# Side-chain swaps in a nanobody against a Bacillales sulfur carrier protein

Target sulfur carrier protein: MKLLVNGQSIEIAQPQVTVQNMLEHFSLSNKIVVVEVDEQIVDKTQYSQFRLQDGAKIELVHFVGGG

Starting nanobody: QWQLVESGGGLVQAGGSLRLSCTASGFTVSTIHMGWYRQTAGNEREWVAAILRHGNTDYADSVKGRFTISRDNAKNTVYLQMNSLKPEDTAVYYCAAATPREGDVISELHYWGQGTPVTVSS

The predicted pose of the binder on its target:
């Protein structure tokens, strides 16, 4: 599956990908994130159920603590 | 070069309101993900609110319904309206901007302001 994440084309070698699967691909599954898919915020309670479509436009923001 | 300058912090009684401002220079706020963080003494910075470049907003559970993030693109400024303030909201509030690092999808360059202190008395 191909996704456009933060303006960059990314391929995940899975035919069906959820928001949760995408977060696992980036090692962000235990991090505070905001996920926007095709200009819509995805609530974190829906990450495991929200299926991404090929070519989806994603803004993925990882909130880190101060450094 | 990018700069963020916070203002609007101060002392307020519990139940009161404050509006924080964050004015950006060197970039346009509508093209970047922006947010507010806060930090109490001896603790890590805590994320509070975000406004994404497309205008969508999200909040930490502890402030939902009380705080509102917004922006004024003409003034290149992001705001945090804080209502129904509690003593637990006492912190230094930081504005932040995040942009993707070129060549790395999830690694972001973060830019921070100097912080503006907020004290909520009981």
């Amino acid at each position: 599956m191909k996704l456009l994440v933060n303006g960059q084309s990314i391929e995940i070698a899975q035919p069906q990908v959820t928001v949760q699967n995408m977060l696992e691909h980036f090692s962000l599954s235990n991090k505070i994130v905001v996920v926007e898919v095709d200009e819509q915020i995805v609530d974190k309670t829906q990450y495991s159920q929200f299926r991404l479509q090929d070519g989806a436009k994603i803004e993925l923001v990882h909130f880190v603590g101060g450094g | 070069q990018w700069q963020l300058v916070e203002s609007g912090g101060g002392l307020v009684q519990a139940g009161g309101s404050l509006r924080l401002s964050c004015t950006a220079s060197g970039f346009t706020v509508s093209t970047i993900h922006m947010g507010w963080y806060r930090q109490t003494a001896g603790n890590e910075r805590e994320w509070v609110a975000a406004i994404l470049r497309h205008g969508n907003t999200d909040y930490a559970d502890s402030v939902k319904g009380r705080f509102t993030i917004s922006r004024d693109n003409a003034k290149n400024t992001v705001y945090l309206q804080m209502n129904s303030l509690k003593p637990e909201d006492t912190a230094v509030y930081y504005c932040a901007a995040a942009t993707p690092r070129e060549g790395d999808v999830i690694s972001e360059l973060h830019y921070w302001g100097q912080g503006t202190p907020v004290t909520v008395s009981s």

The site centred on the target's strands, where hydrophobic V34 and V61 lay near acidic E36 and E59. The nanobody's first two binding loops, CDR1 and CDR2, met those acids, while its framework rested against target I32, V34, F63 and V64. Its third loop, CDR3, reached a hydrophobic patch made of target V5, I10, F26, L28 and L60.

None of these nanobodies was made or assayed, so all structures and binding outcomes are predictions. Numbering is sequential along each chain. Each step altered the running best nanobody, initially the starting sequence.

## Step 1: D104R

With D104R in CDR3, the modelled chance of binding stayed about the same, and the swap was dropped. Aspartate and arginine both only grazed target Q8, which may be why reversing the charge mattered so little.

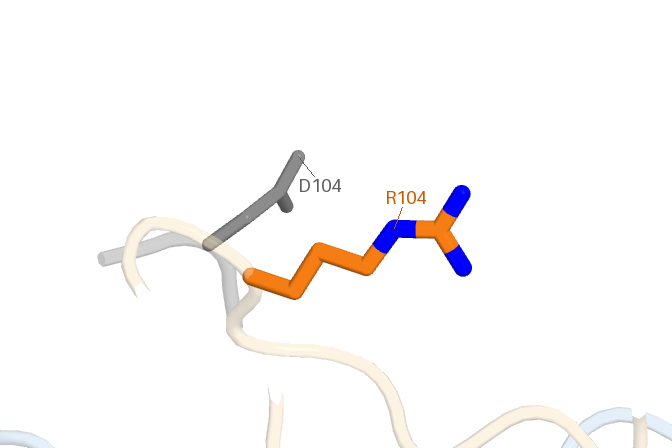
D104R, with the old side chain gray and the new one orange; target residues, blue in the close-ups, are too distant to appear here. Throughout, dashed lines are the polar contacts of just the one model drawn; some don't hold up in repeat predictions, and the text doesn't count them.

## Step 2: N56L+E108H

N56L+E108H was about as likely to bind as the start, by the model, and was not kept. In CDR2, N56 had hydrogen-bonded to target E36 and the backbone of E39. Leucine cannot make those bonds and instead lay against target E36, E39, Q40 and I41. In CDR3, H108 turned a glancing contact with target H62 into packing and a hydrogen bond. A loss and a gain may have cancelled.

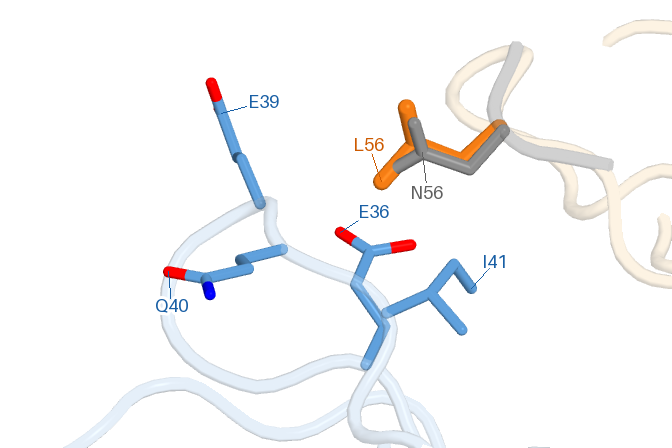
N56L beside target E36, E39, Q40 and I41.

## Step 3: G103N

G103N made no appreciable difference to predicted binding, so the start remained the running best. This CDR3 glycine had no consistent target partner, and asparagine merely brushed target Q8, suggesting a peripheral position.

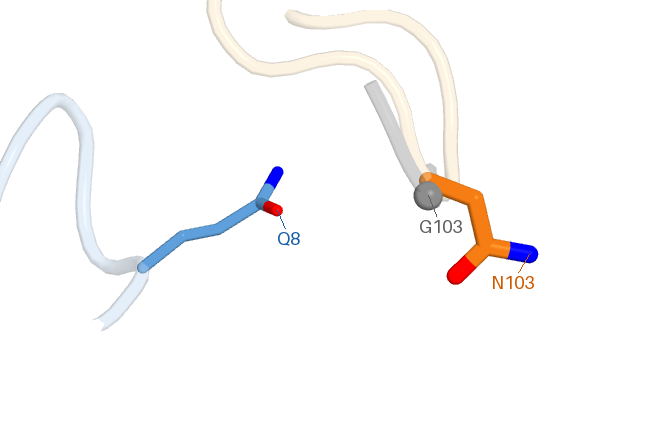
G103N near target Q8.

## Step 4: V105P+I106V

V105P+I106V made binding more likely in the model and became the running best. Like valine, P105 touched target V5, Q8, I10 and F26 and hydrogen-bonded through its backbone to target N6. The smaller V106 kept target F26 and L28 but lost L60.

Nearby, nanobody R101 gained a hydrogen bond to the backbone of target F26, and nanobody D104 settled against that residue. Proline restricts backbone motion and may have steadied CDR3 on the hydrophobic patch, although the pair cannot show which swap helped.

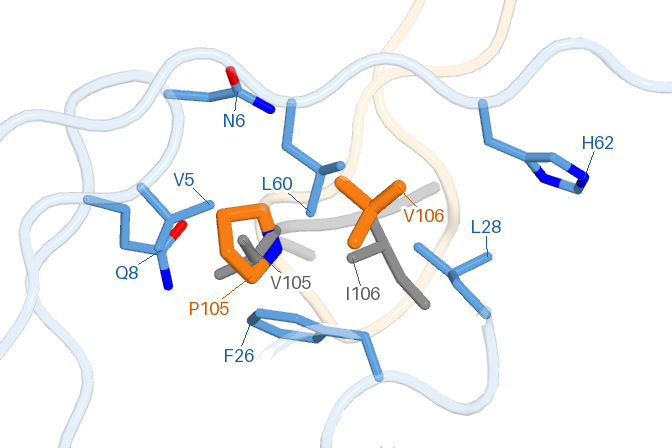
V105P+I106V among target V5, N6, Q8, F26, L28, L60 and H62.

## Step 5: N56H

The model judged N56H less likely to bind, and it was set aside. Histidine touched target E36 and I41 but lacked asparagine's hydrogen bonds to target E36 and the E39 backbone. A small amide seems well matched to those partners. Leucine had lost the same bonds without a net penalty, perhaps offset by its wider packing or by E108H.

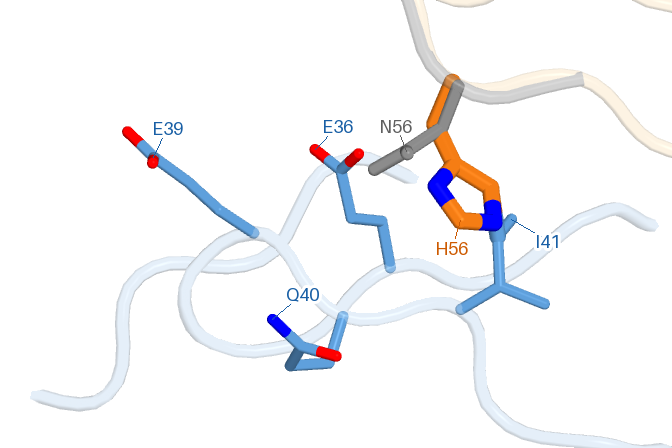
N56H with target E36, E39, Q40 and I41.

## Step 6: A50E+D58F

Predicted binding became less likely with A50E+D58F, which was rejected. In CDR2, A50 had sat against target F63, and D58 against target V34. The variant could not be placed reliably, leaving its contacts unknown. Crowding, or burial of a charge beside target F63, is a possible cause.

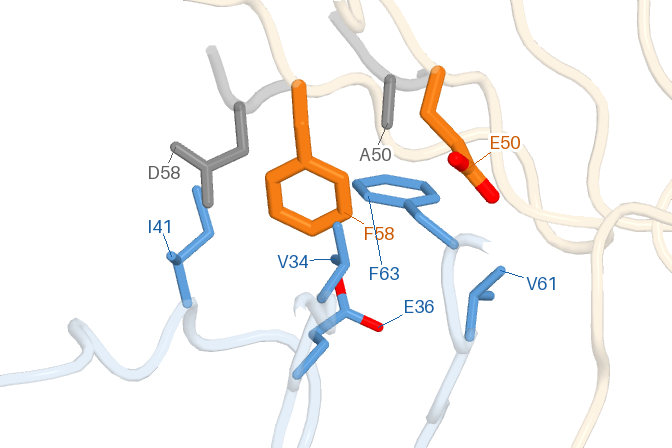
A50E+D58F with target V34, E36, I41, V61 and F63.

## Step 7: P105I

P105I lowered the modelled likelihood of binding, so proline stayed. Isoleucine retained target V5, I10 and F26 and the bond to target N6, but lost target Q8. Nanobody R101 and D104 also let go of target F26, and nanobody S107 lost a hydrogen bond to target N6. This suggests that proline helped position its neighbours.

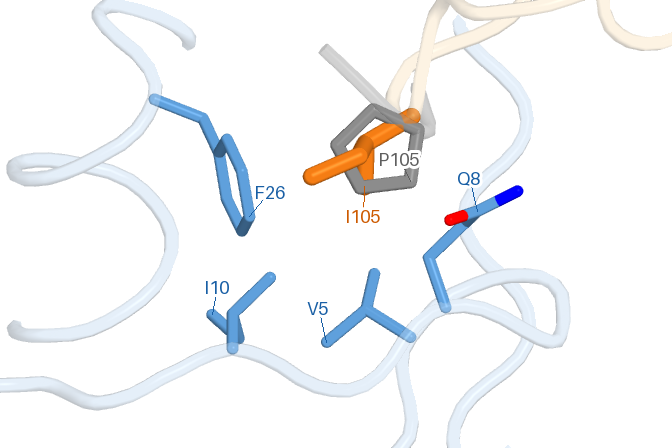
P105I against target V5, Q8, I10 and F26.

## Step 8: H54S+L109V

H54S+L109V was more likely to bind, by the model, and was carried forward. In CDR2, serine preserved histidine's hydrogen bond to target E36 but no longer touched target E59. In CDR3, valine stayed against target F63 while giving up target V61 and a backbone hydrogen bond with target H62.

Nanobody R53 newly engaged target N6, but other contacts disappeared, including the backbone bond between nanobody S107 and target L60. The contacts do not readily explain the gain, and neither swap can be credited alone.

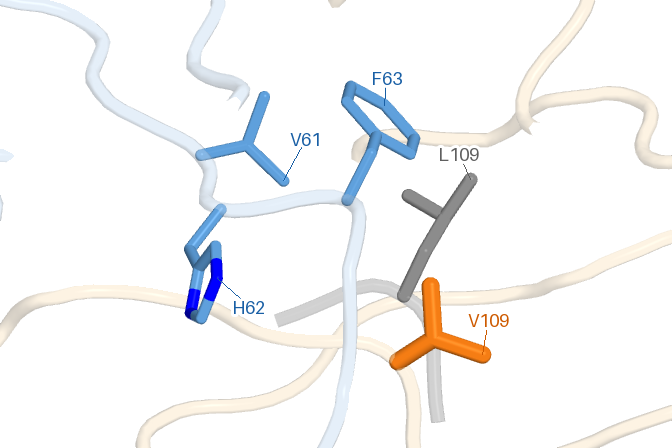
L109V beside target V61, H62 and F63.

## Step 9: R53K

R53K left the nanobody less likely to bind in the model and was discarded. Lysine maintained this CDR2 position's salt bridge to target E59 but lost the packing and hydrogen bond with target N6. Nanobody H33 also lost its bond to that residue. Arginine's broad, branched tip can serve several partners at once, so charge alone was probably insufficient.

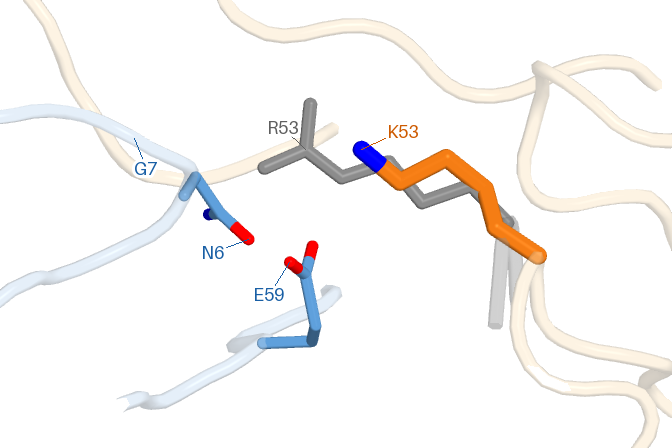
R53K with target N6, G7 and E59.

## Step 10: D58F

On its own, D58F reduced the predicted chance of binding and was not retained. The ring reached target I41 as well as V34. However, framework W47 lost target I32 and V34, and framework Y37 lost its hydrogen bond to the backbone of target V64. The added bulk may have disturbed how the framework sat.

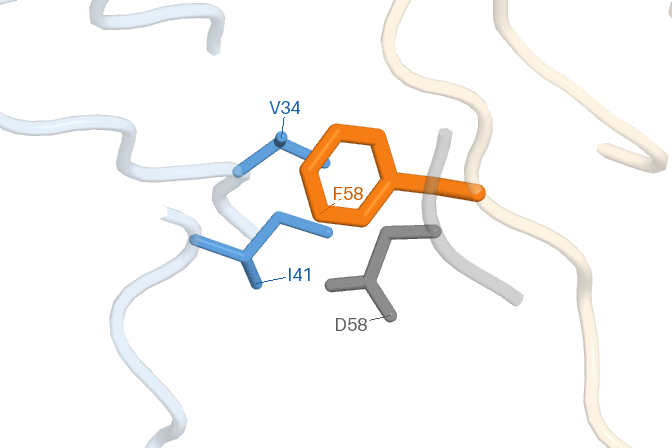
D58F next to target V34 and I41.

## Step 11: E108S

By the model, E108S was less likely to bind, and the running best stood. Nanobody E108 had by now been resting against target H62 and hydrogen-bonding to it, whereas serine scarcely reached it. Nanobody H33 and R53 also lost their bonds to target N6. A longer polar side chain appears useful here, consistent with histidine's earlier bond from this position.

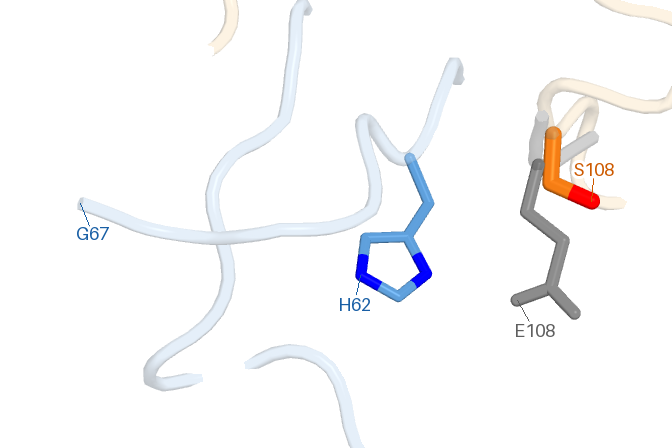
E108S near target H62 and G67.

## Step 12: S107D

S107D raised the modelled likelihood of binding and joined the running best. Serine had touched target V61 and paired backbone to backbone with target H62. Aspartate kept both and added a backbone bond with target L60. Backbone bonds also formed from nanobody V109 to target H62 and from nanobody R45 to target G66, though nanobody R53 released target N6.

Because the new bonds were all between main chains, the benefit may have come from better alignment along the target strand.

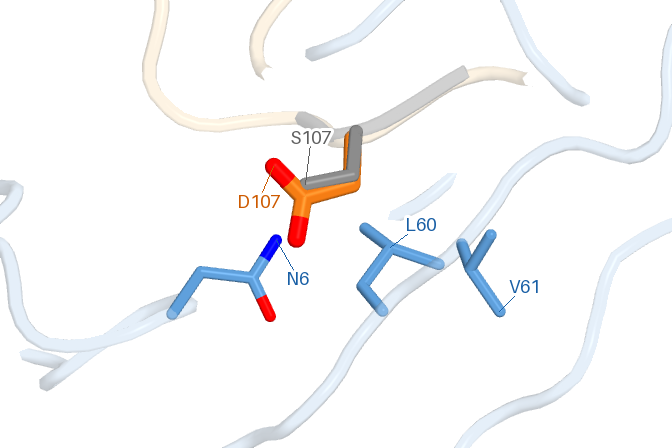
S107D alongside target N6, L60 and V61.

## Step 13: P105I

Repeated on the updated running best, P105I made predicted binding far less likely and was rejected. Isoleucine again lost target Q8, and nanobody R101 and D104 again left target F26. Nanobody H33 also lost its bond to target N6. The recurring pattern supports a loop-shaping role for proline.

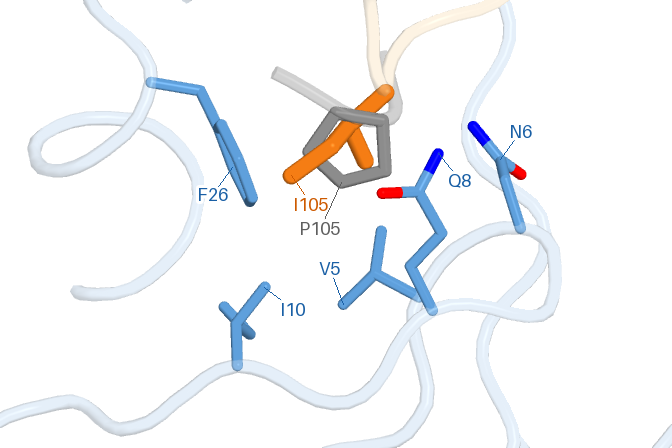
P105I among target V5, N6, Q8, I10 and F26.

## Step 14: S54K

The model rated S54K more likely to bind, and it became the running best. Serine's hydrogen bond to target E36 gave way to packing and a salt bridge with target E59. Lysine's length and positive charge plausibly suited this acidic surface, which nanobody R53 also engaged.

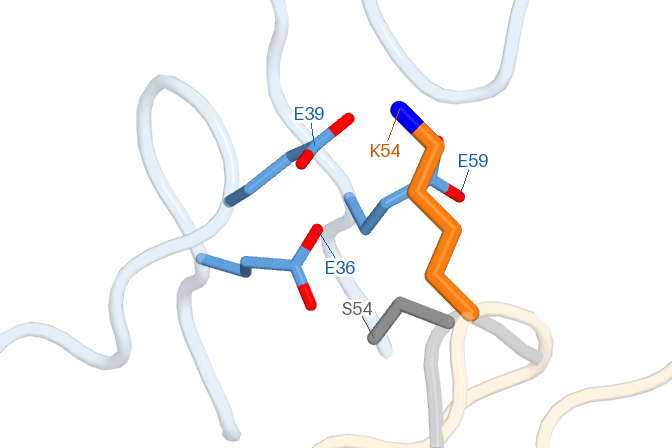
S54K with target E36, E39 and E59.

## Step 15: M34Y+V106L

Binding was far less likely with M34Y+V106L, according to the model, and neither swap was kept. In CDR1, methionine and tyrosine both only skimmed target F63. In CDR3, leucine met target F26, L28 and L60, as valine had. Yet nanobody H33 lost its hydrogen bonds to target N6 and E59, along with its packing against the latter. The adjacent tyrosine may have shifted CDR1, but leucine could also be responsible.

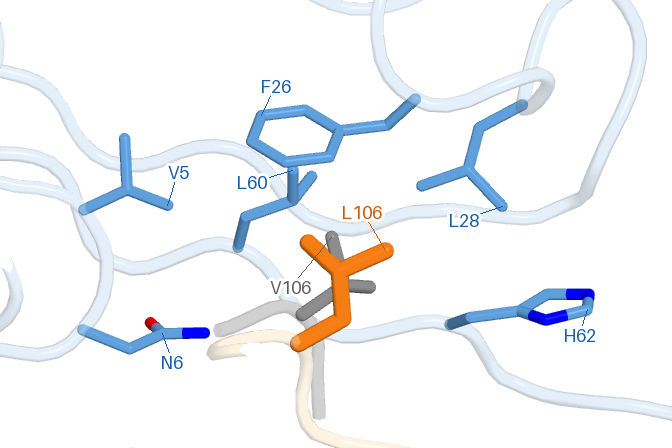
V106L among target V5, N6, F26, L28, L60 and H62.

## Step 16: D58Y

D58Y sharply cut the modelled chance of binding and was dropped. Aspartate had rested against target V34, but no dependable arrangement emerged for the tyrosine variant, so contacts cannot explain the fall. Together with D58F, the result suggests little room for an aromatic ring.

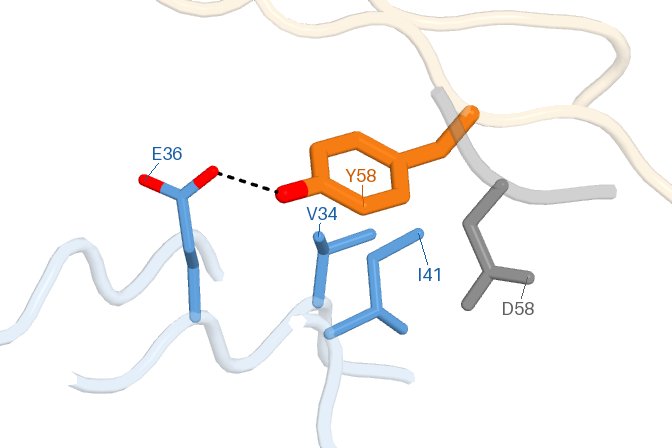
D58Y with target V34, E36 and I41.

## The resulting design

The best design overall came from step 14 and carried H54K+V105P+I106V+S107D+L109V relative to the start. By the model, it was far more likely to bind than the start, with moderate confidence in its interface.

Final nanobody: QWQLVESGGGLVQAGGSLRLSCTASGFTVSTIHMGWYRQTAGNEREWVAAILRKGNTDYADSVKGRFTISRDNAKNTVYLQMNSLKPEDTAVYYCAAATPREGDPVDEVHYWGQGTPVTVSS

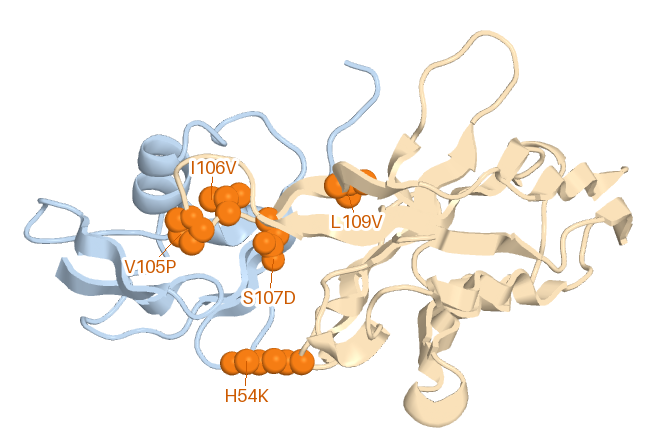
The final complex, with the target pale blue, the nanobody pale orange and side chains that differ from the start as orange spheres.

## What this target wants from a binder

Around the target's acids, the predictions favored positive charge and well-placed hydrogen bond donors. Nanobody R53 and K54 formed salt bridges with target E59, supported by nanobody H33, while the amide of nanobody N56 served target E36 and the E39 backbone.

On the hydrophobic patch around target F26, they favored a rigid proline at nanobody position 105, accompanied by a compact valine at 106. Nanobody D107 and V109 paired their backbones with the target's L60 to H62 strand, and position 108 did better with a polar side chain long enough to reach target H62. Nanobody Y37, W47, A50 and V109 provided aromatic and small nonpolar surfaces around target F63.

The predictions disfavored aromatic rings at nanobody position 58, isoleucine at 105, lysine at 53, histidine at 56 and serine at 108. A50E, M34Y and V106L also warrant caution, though each appeared only within an unfavorable pair.